# Mutating a minibinder against a bacterial phosphonomutase

The target is a bacterial phosphonomutase.

Target sequence: MTYSERTRAFAALHNPGTPLVLYNIWDAGSAAALAKAGAQALATGSWSVAAAQGYGDGEDIPLALLLQIVTRITATCDLPLTVDFEGGFAQTPDSLTQNARSLVETGAVGVNFEDQIIGGVGLYSVAEQARRIAAMRAANADYFINARTDLFLKEPDPEKHAGLVDQALERAEAYAHAGASGFFVPGLTDATLISGITAGTPLPVNVMMRGSMSLSAMAKVGVARASYGPAPFAKAMKHLGEAFAGLT

Starting binder sequence: SPMTIKGKTVEELKKMKPNDLMFLAHEVLENTTDSKEIALGQALFMFMRNGPPELEKLLKFSR

Predicted structure:
Amino acid sequence: MTYSERTRAFAALHNPGTPLVLYNIWDAGSAAALAKAGAQALATGSWSVAAAQGYGDGEDIPLALLLQIVTRITATCDLPLTVDFEGGFAQTPDSLTQNARSLVETGAVGVNFEDQIIGGVGLYSVAEQARRIAAMRAANADYFINARTDLFLKEPDPEKHAGLVDQALERAEAYAHAGASGFFVPGLTDATLISGITAGTPLPVNVMMRGSMSLSAMAKVGVARASYGPAPFAKAMKHLGEAFAGLT
Amino acid sequence: SPMTIKGKTVEELKKMKPNDLMFLAHEVLENTTDSKEIALGQALFMFMRNGPPELEKLLKFSR
């Protein structure tokens, strides 16, 4: 399959009401395990990739190392891969476009790209993040840009999340016009509020699963993609340590 | 008394390795429906990217 054919196939997996399940991976080994288990597609988590290599989250891992890890996954697994690309590892539009081209060259078919100012305070404005998304889109017409907003993660009181829904929808609209393929709202867990997001944007909506959230409840509110953040890595590492401790 | 997450102060959290912070965040968020525990878990994710001032802000909310 060509790159364009793979990107279209990945995009076609995003069906509101039938969530694509992306149980996050961190390397070629975890990718192979999920492929053997019947996964339809693969997604890295930035936390997990960084922690597996001894780095912190927040673009602490060198971009060259991230691209090497991603290339090993795409070279050894035929499943479509999307990569948590954080803030794009650059500040300027030209550098964002160049970094996104390097990611596309790995064979990855998508990215998560967030509006948090990494290493700084707050979120980029709607207009500035739209310009940043346009720079990411300039790298390739076809790959899946899953535009992440951190509005809900940066609000620790879930009772205040209802007041942020209109702002999230404003961002979703601007990001779609800038070239986003999907909209990702990690930290939002209330099914009624998620229904407001899915009803208010034409973009396929991704949620990060945790706690009492269920795939069936997310399907009912029109979610198109469910990811798991760092939880798969955390569980695997806990099991590894417990297995070792149990030998003595 | 200093504000804490799972018995750890901000100063203790600042000294933790990234992997240990990630495991602590997962532990806090695992199997909880309590809004304060959810806020604490989210605070730990934000701390890893934004440092101690953001964590201290979120700890004040969670007390």
């Amino acid at each position: 399959m060509t790159y364009s054919e793979r990107t279209r196939a990945f995009a076609a997996l995003h069906n509101p009401g039938t969530p694509l399940v992306l149980y996050n991976i961190w390397d070629a080994g975890s990718a192979a395990a999920l492929a053997k288990a019947g996964a339809q597609a693969l997604a890295t988590g930035s936390w997990s990739v960084a922690a597996a290599q001894g780095y912190g989250d927040g673009e602490d891992i060198p971009l060259a190392l991230l691209l090497q890890i991603v290339t090993r996954i795409t070279a050894t697994c035929d499943l479509p891969l999307t990569v948590d690309f954080e803030g794009g590892f650059a500040q300027t539009p030209d550098s964002l476009t160049q970094n996104a081209r390097s990611l596309v060259e790995t064979g990855a078919v998508g990215v998560n790209f967030e509006d948090q100012i990494i290493g700084g305070v707050g979120l980029y404005s709607v207009a500035e993040q739209a310009r940043r998304i346009a720079a990411m889109r300039a790298a390739n017409a076809d790959y899946f840009i899953n535009a992440r907003t951190d509005l809900f993660l940066k609000e620790p009181d879930p009772e205040k999340h209802a007041g942020l829904v209109d702002q999230a929808l404003e961002r979703a609209e601007a990001y779609a016009h800038a070239g986003a393929s999907g909209f990702f709202v990690p930290g939002l867990t209330d099914a009624t509020l998620i229904s407001g997001i899915t009803a208010g944007t034409p973009l396929p909506v991704n949620v990060m699963m945790r706690g009492s959230m269920s795939l069936s409840a997310m399907a009912k509110v029109g979610v198109a993609r469910a990811s798991y953040g760092p939880a798969p890595f955390a569980k695997a590492m806990k099991h590894l340590g417990e297995a070792f401790a149990g030998l003595t | 008394s200093p504000m804490t997450i799972k018995g750890k102060t901000v100063e203790e959290l600042k000294k933790m390795k990234p992997n240990d912070l990630m495991f602590l965040a997962h532990e806090v968020l695992e199997n909880t429906t309590d809004s304060k525990e959810i806020a604490l878990g989210q605070a730990l994710f934000m701390f890893m990217r934004n440092g101690p001032p953001e964590l201290e802000k979120l700890l004040k909310f969670s007390r």

All structures and outcomes here come from computational prediction and have not been tested experimentally.

## Step 1: I38T/F61Y

When I38T/F61Y is introduced into the starting binder, the predicted complex is about as tight as before. Binder position 38, in helix 3, only grazes target Arg210 as either isoleucine or threonine. In helix 4, Tyr61 keeps the phenylalanine's packing against target Pro156 and Asp157 and adds a hydrogen bond to the Asp157 backbone. The parent sequence, meaning the best design so far, remains the starting one.

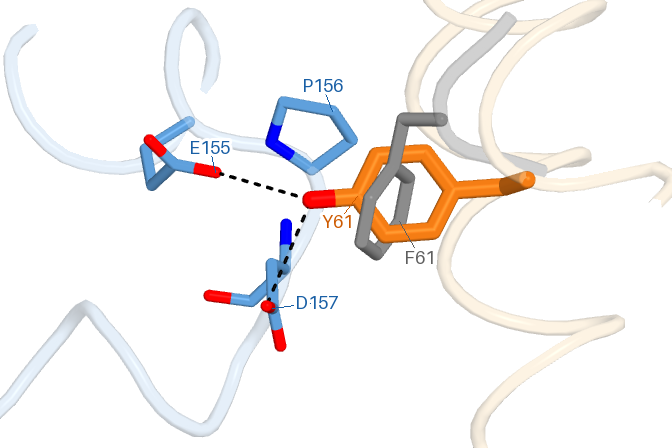
F61Y beside target Glu155, Pro156 and Asp157, with the old side chain gray, the new one orange and the target's residues blue. The close-ups each come from a single predicted structure, whose polar contacts are dashed; the discussion ignores those that don't recur across predictions.

## Step 2: F61Y

Following F61Y alone, predicted affinity is maintained relative to the parent sequence. The ring still lies against target Pro156 and Asp157, and the added hydroxyl group now forms a hydrogen bond with target Glu155. Such a bond may gain little at a protein surface, where water offers the same partnership. The mutation is not kept.

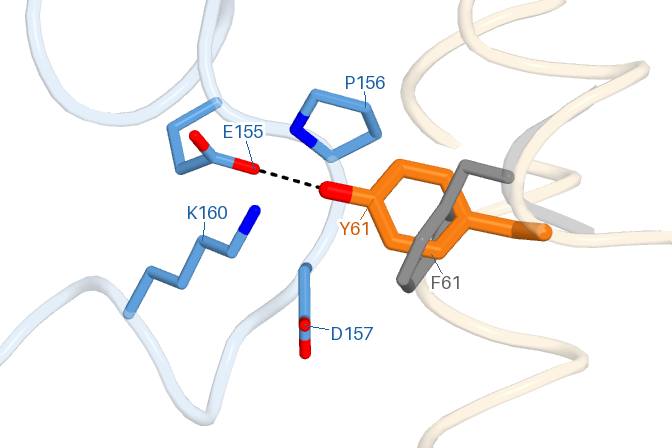
F61Y with target Glu155, Pro156, Asp157 and Lys160.

## Step 3: A39G/L58F

Given A39G/L58F, modelled binding stays level. Both binder positions face target Pro156. Glycine removes the methyl group with which Ala39 in helix 3 rests on the proline, while Phe58 in helix 4 covers it as leucine did. The mutations could be individually neutral or could offset each other, and neither is carried forward.

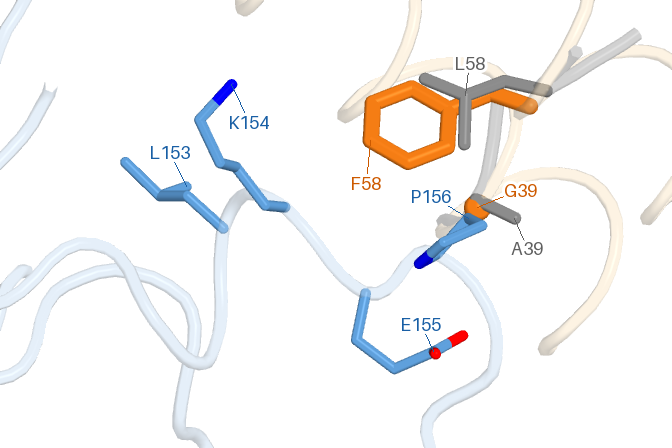
A39G/L58F with target Leu153, Lys154, Glu155 and Pro156.

## Step 4: L24I

With L24I, the computed complex is essentially no tighter or weaker. Binder position 24 lies in helix 2 and has no lasting contact with the target as either residue. The swap preserves size and hydrophobicity while moving the side-chain branch closer to the backbone. The parent sequence stands.

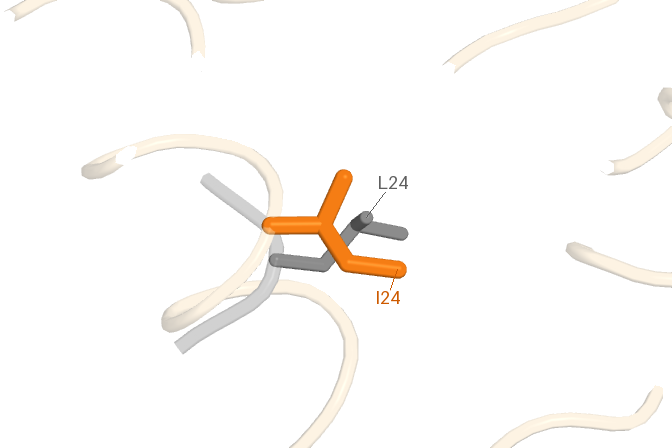
L24I, with no target residue close enough to be drawn.

## Step 5: L29I

Predicted affinity after L29I matches that of the parent sequence. Leucine and isoleucine at this helix 2 position both pack against target Arg210. Arginine has a hydrocarbon stem beneath its charged tip, which plausibly accommodates either shape. Leucine is retained.

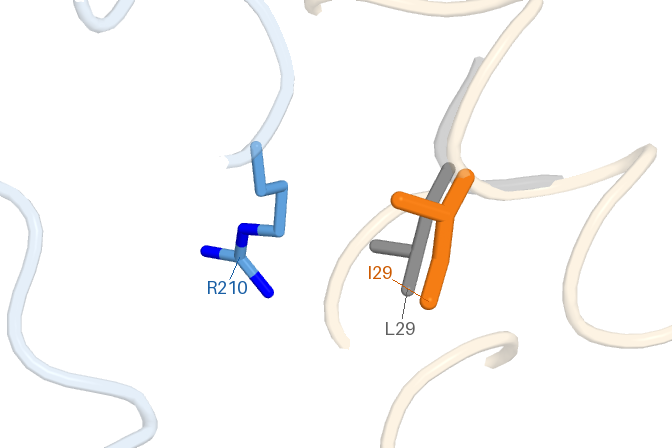
L29I next to target Arg210.

## Step 6: L24I/F61Y

Given L24I/F61Y, predicted binding rises. Binder Ile24 remains clear of the target, and Tyr61 packs on target Pro156 and Asp157 just as phenylalanine did. Elsewhere, binder Gln42 gains packing with target Pro156 and a hydrogen bond to Arg210, while binder Arg49 settles against target Asp57 and loses its hydrogen bond to Ser46.

Similar shifts accompanied the neutral single mutations in steps 2 and 4, so the contacts do not explain why the pair does better. Both mutations enter the parent sequence.

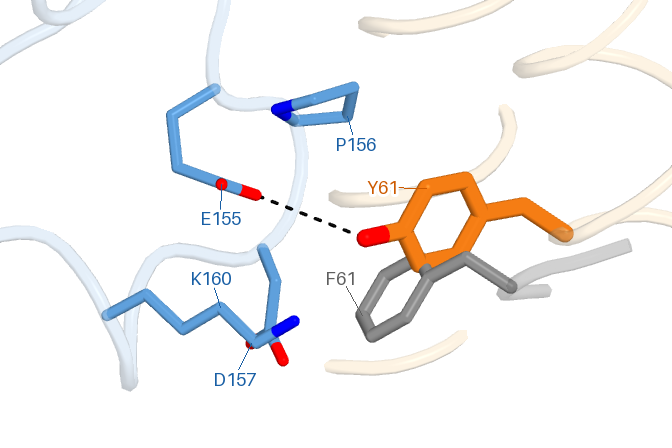
F61Y with target Glu155, Pro156, Asp157 and Lys160.

## Step 7: M48A

When M48A is introduced, the predicted complex is much tighter. Met48, in binder helix 3, lay against target Trp47 in the starting design but has no persistent target contact in the current parent sequence, and alanine has none either. The changes appear elsewhere: binder Met22 reaches target Asp57, binder Ser35 packs against and hydrogen-bonds to target Glu159, and binder Phe45 leaves target Leu153.

One possible reading is that replacing a long, flexible side chain with a small, helix-favoring one lets the binder seat itself better. M48A joins L24I/F61Y in the parent sequence.

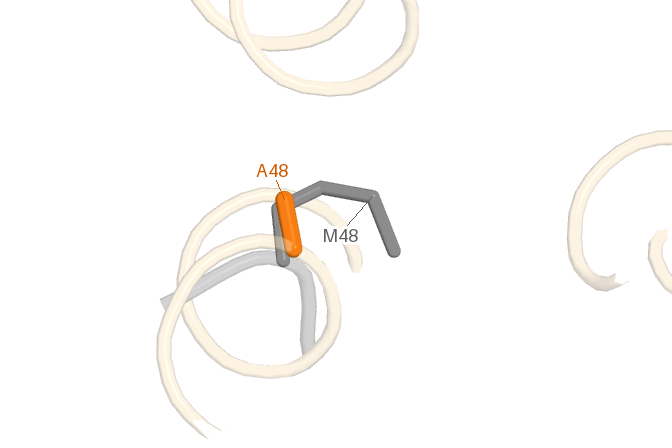
M48A, with no target residue near enough to be shown.

## Step 8: I38T

Following I38T, computed affinity holds at the level of the parent sequence. Binder position 38 now sits against target Pro158, and threonine preserves that contact. Both residues branch at the beta carbon, and the smaller, more polar one apparently offers the proline enough surface. Ile38 stays.

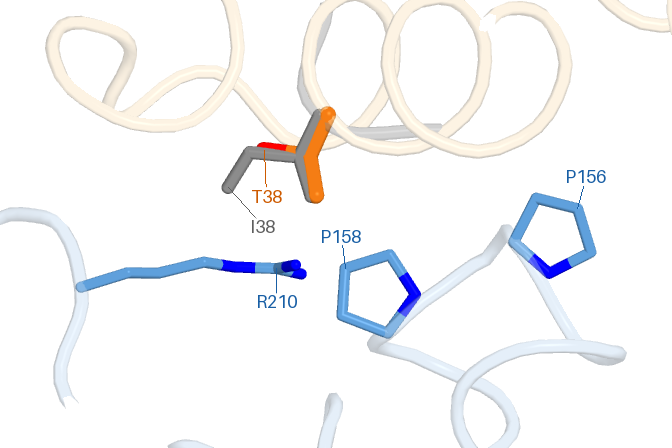
I38T among target Pro156, Pro158 and Arg210.

## Step 9: L29S

Modelled binding drops with L29S. Binder Leu29 packs against target Arg210, whereas the short, polar serine scarcely reaches it. Since isoleucine kept both the contact and the predicted affinity in step 5, this position seems to need nonpolar bulk, with some freedom of shape. The mutation is discarded.

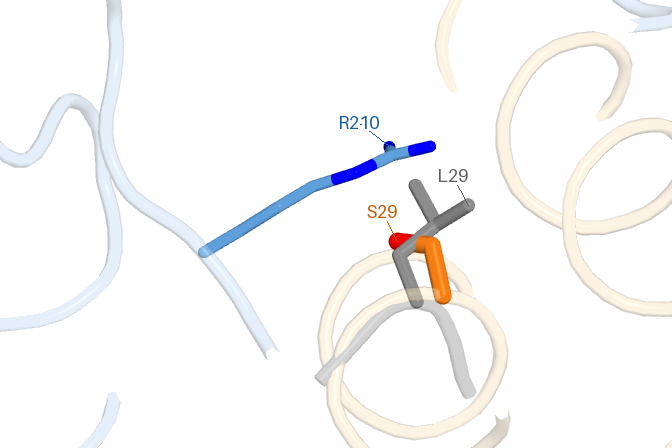
L29S next to target Arg210.

## Step 10: I38T/F45M

When I38T/F45M is introduced, the complex is predicted to be about equally tight. Binder Thr38 again keeps the contact with target Pro158. Binder Phe45, in helix 3, touched target Trp47 and Pro230 in the starting design but no longer engages the target steadily, and neither does methionine. An aromatic ring appears unnecessary there. The parent sequence is unchanged.

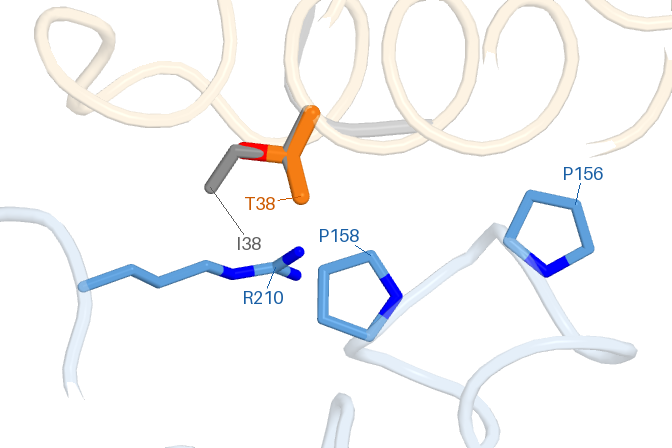
I38T with target Pro156, Pro158 and Arg210.

## Step 11: E27D

Expected affinity is maintained after E27D. Glu27, in binder helix 2, forms a salt bridge with target Lys238. Aspartate carries the same charge on a shorter side chain and makes only marginal contact with the lysine. Losing the bridge has no clear cost, which suggests that this close pairing contributes little. Glu27 remains.

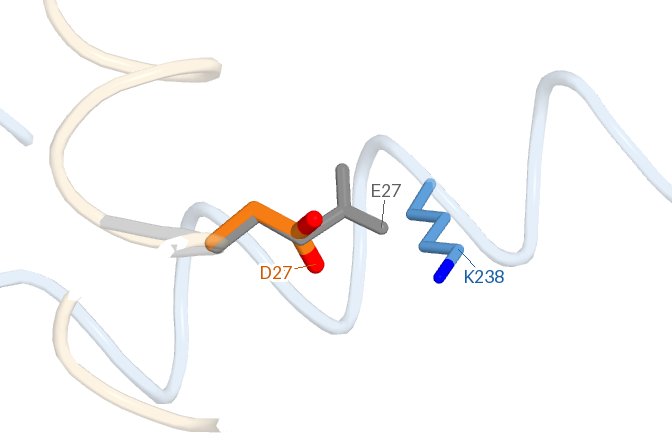
E27D opposite target Lys238.

## Step 12: R63Q

Given R63Q, predicted binding stays level. The mutation removes a positive charge from the binder's C-terminal residue, where neither arginine nor glutamine holds a contact with the target. The position is probably too peripheral to matter much, and the mutation is not adopted.

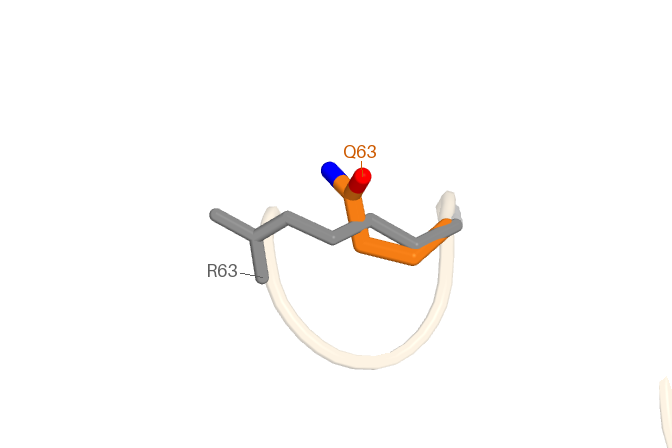
R63Q, with no target residue within drawing range.

## Step 13: M22V

With M22V, the modelled complex is about as tight as that of the parent sequence. Met22, in binder helix 2, spans target Trp47 and Asp57. The shorter valine keeps its nonpolar contact with the tryptophan but cannot reach the aspartate. The Asp57 contact that appeared in step 7 therefore looks dispensable. Met22 is retained.

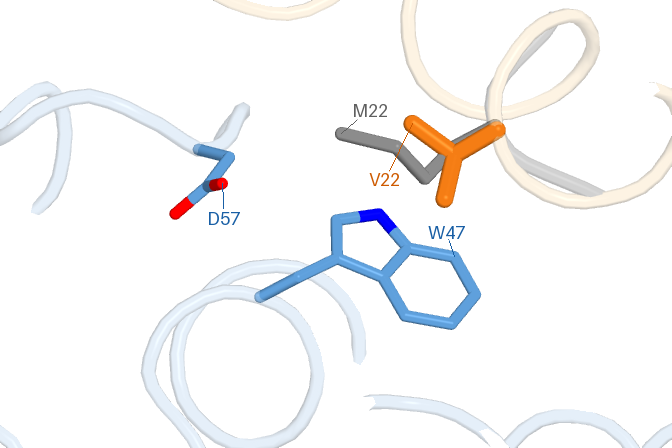
M22V with target Trp47 and Asp57.

## Step 14: L40E/Y61F

Following L40E/Y61F, predicted affinity decreases relative to the parent sequence. Binder Phe61 keeps contact with target Pro156 but loses the tyrosine's hydrogen bond to Glu155 and its packing on Asp157. Binder Ser35 also comes away from target Pro158 and Glu159, and binder Met22 from target Asp57.

Position 40, in helix 3, is off the interface as either residue, though exchanging leucine for a charged side chain could disturb the binder's own packing. The loss cannot be assigned to one mutation, and both are dropped.

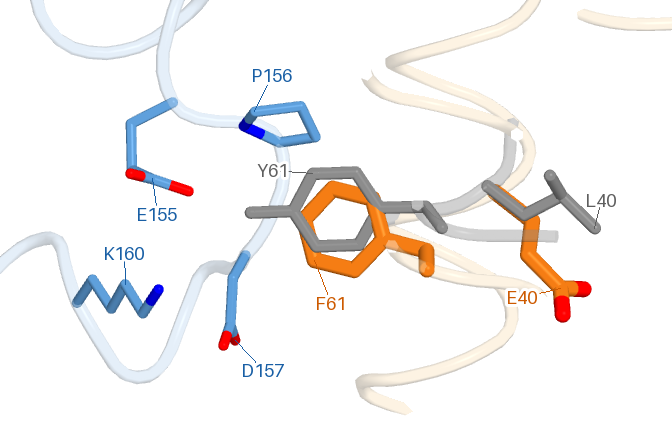
L40E/Y61F with target Glu155, Pro156, Asp157 and Lys160.

## Step 15: P53N

Computed binding stays level given P53N. Pro53, in binder helix 4, rests on target Gly120. Asparagine instead hydrogen-bonds to that glycine's backbone and packs on target Val121, while binder Asn50 loses its hydrogen bond and packing with target Gly119. One hold on this glycine-rich loop seems to be traded for another. Pro53 stays.

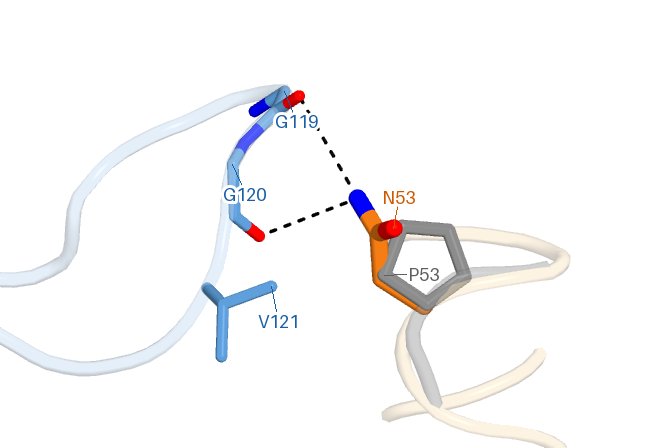
P53N along target Gly119, Gly120 and Val121.

## Step 16: R49G/P53E

When R49G/P53E is introduced, the predicted complex is weaker. Arg49, in binder helix 3, forms salt bridges with target Asp57, Glu86 and Glu114 and a hydrogen bond with Gln116. These acidic partners presumably outweigh the like charge of nearby target Arg148. Glycine gives up all of these bonds and also tends to destabilize helices.

Binder Glu53 only skims target Gly119 to Val121, and binder Asn50 loses its hold on Gly119. Removing the arginine is the likelier cause, but neither mutation is tested alone. The parent sequence stands.

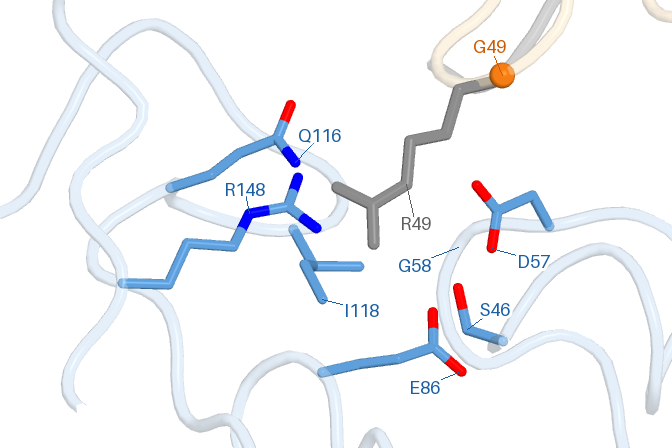
R49G with target Ser46, Asp57, Gly58, Glu86, Gln116 and Arg148.

## Step 17: I24L/Y61F

Modelled affinity decreases following I24L/Y61F, which undoes step 6 while keeping Ala48. Binder Leu24 makes no steady target contact, and Phe61 still packs on target Pro156 and Asp157 but cannot hydrogen-bond to Glu155. Binder Arg49 and Asn50 also lose packing with target Gly58 and Gly119, respectively. The result agrees with step 6 without separating the two positions, and Ile24 and Tyr61 are kept.

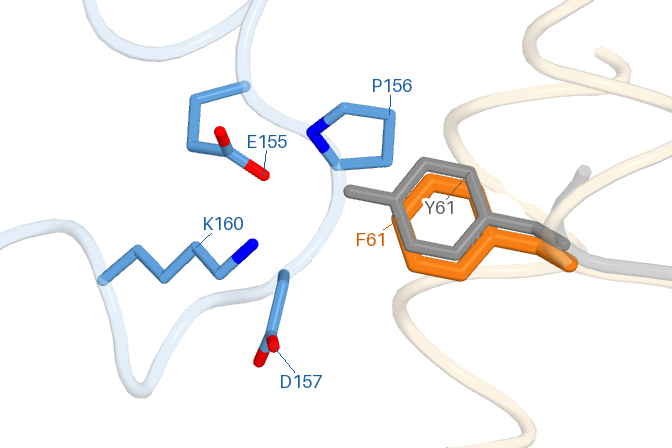
Y61F with target Glu155, Pro156, Asp157 and Lys160.

## Step 18: Y61V

Given Y61V, predicted binding stays level. Binder Val61 only brushes target Pro156, giving up the hydrogen bond to Glu155 and the packing on Asp157. Binder Lys60 is also no longer close to target Lys160, and relief of that repulsion may compensate. Either way, the tyrosine's contacts are not essential, which cautions against attributing steps 14 and 17 to the missing hydroxyl alone. The mutation is not carried forward.

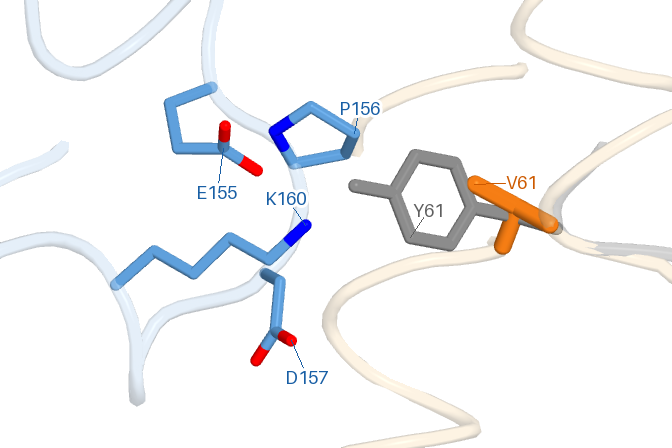
Y61V with target Glu155, Pro156, Asp157 and Lys160.

## The resulting design

The best design is the one from step 7, carrying L24I/M48A/F61Y. It is predicted to bind far better than the starting binder, and its interface is modelled with confidence.

Final binder sequence: SPMTIKGKTVEELKKMKPNDLMFIAHEVLENTTDSKEIALGQALFMFARNGPPELEKLLKYSR

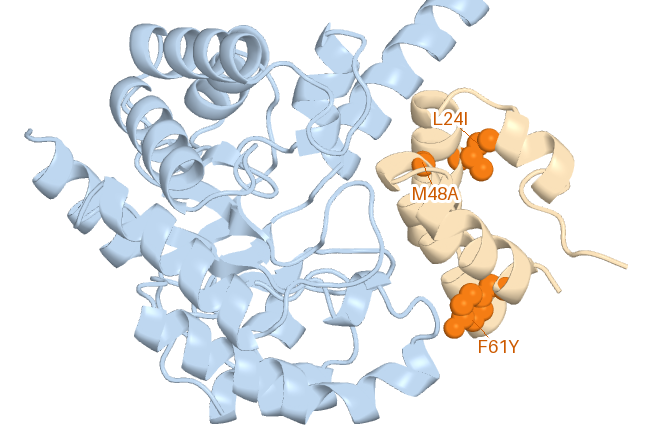
The whole final complex, with the target pale blue, the binder pale orange and the side chains changed by L24I/M48A/F61Y as orange spheres.

## What this target wants from a binder

On binder helix 2, the predictions favor a sizeable nonpolar residue at position 29, leucine or isoleucine, against target Arg210. Methionine or valine serves at position 22 against target Trp47. Binder Phe23 covers target Trp47, Ala234 and Met237, and binder His26 lies on target Ala231 and Ala234, although neither is varied here.

On helix 3, the models favor keeping the long, positive Arg49 among target Asp57, Glu86 and Glu114. Binder Gln42 and Asn50 supply hydrogen bonds, and binder Met46 packs on target Leu153 and Lys154; these roles rest on the structure alone. The largest predicted gain comes from alanine in place of methionine at position 48, which makes no steady target contact itself.

Ile24 and Tyr61 are favored as a pair, although valine can replace the tyrosine in the final design. Binder positions 27, 38, 45, 53 and 63 tolerate the single or paired neutral substitutions described above, and adding or removing one surface hydrogen bond or salt bridge often changes little. The predictions argue against a small polar residue at position 29, a return to Met48, and the combinations R49G/P53E, L40E/Y61F and I24L/Y61F.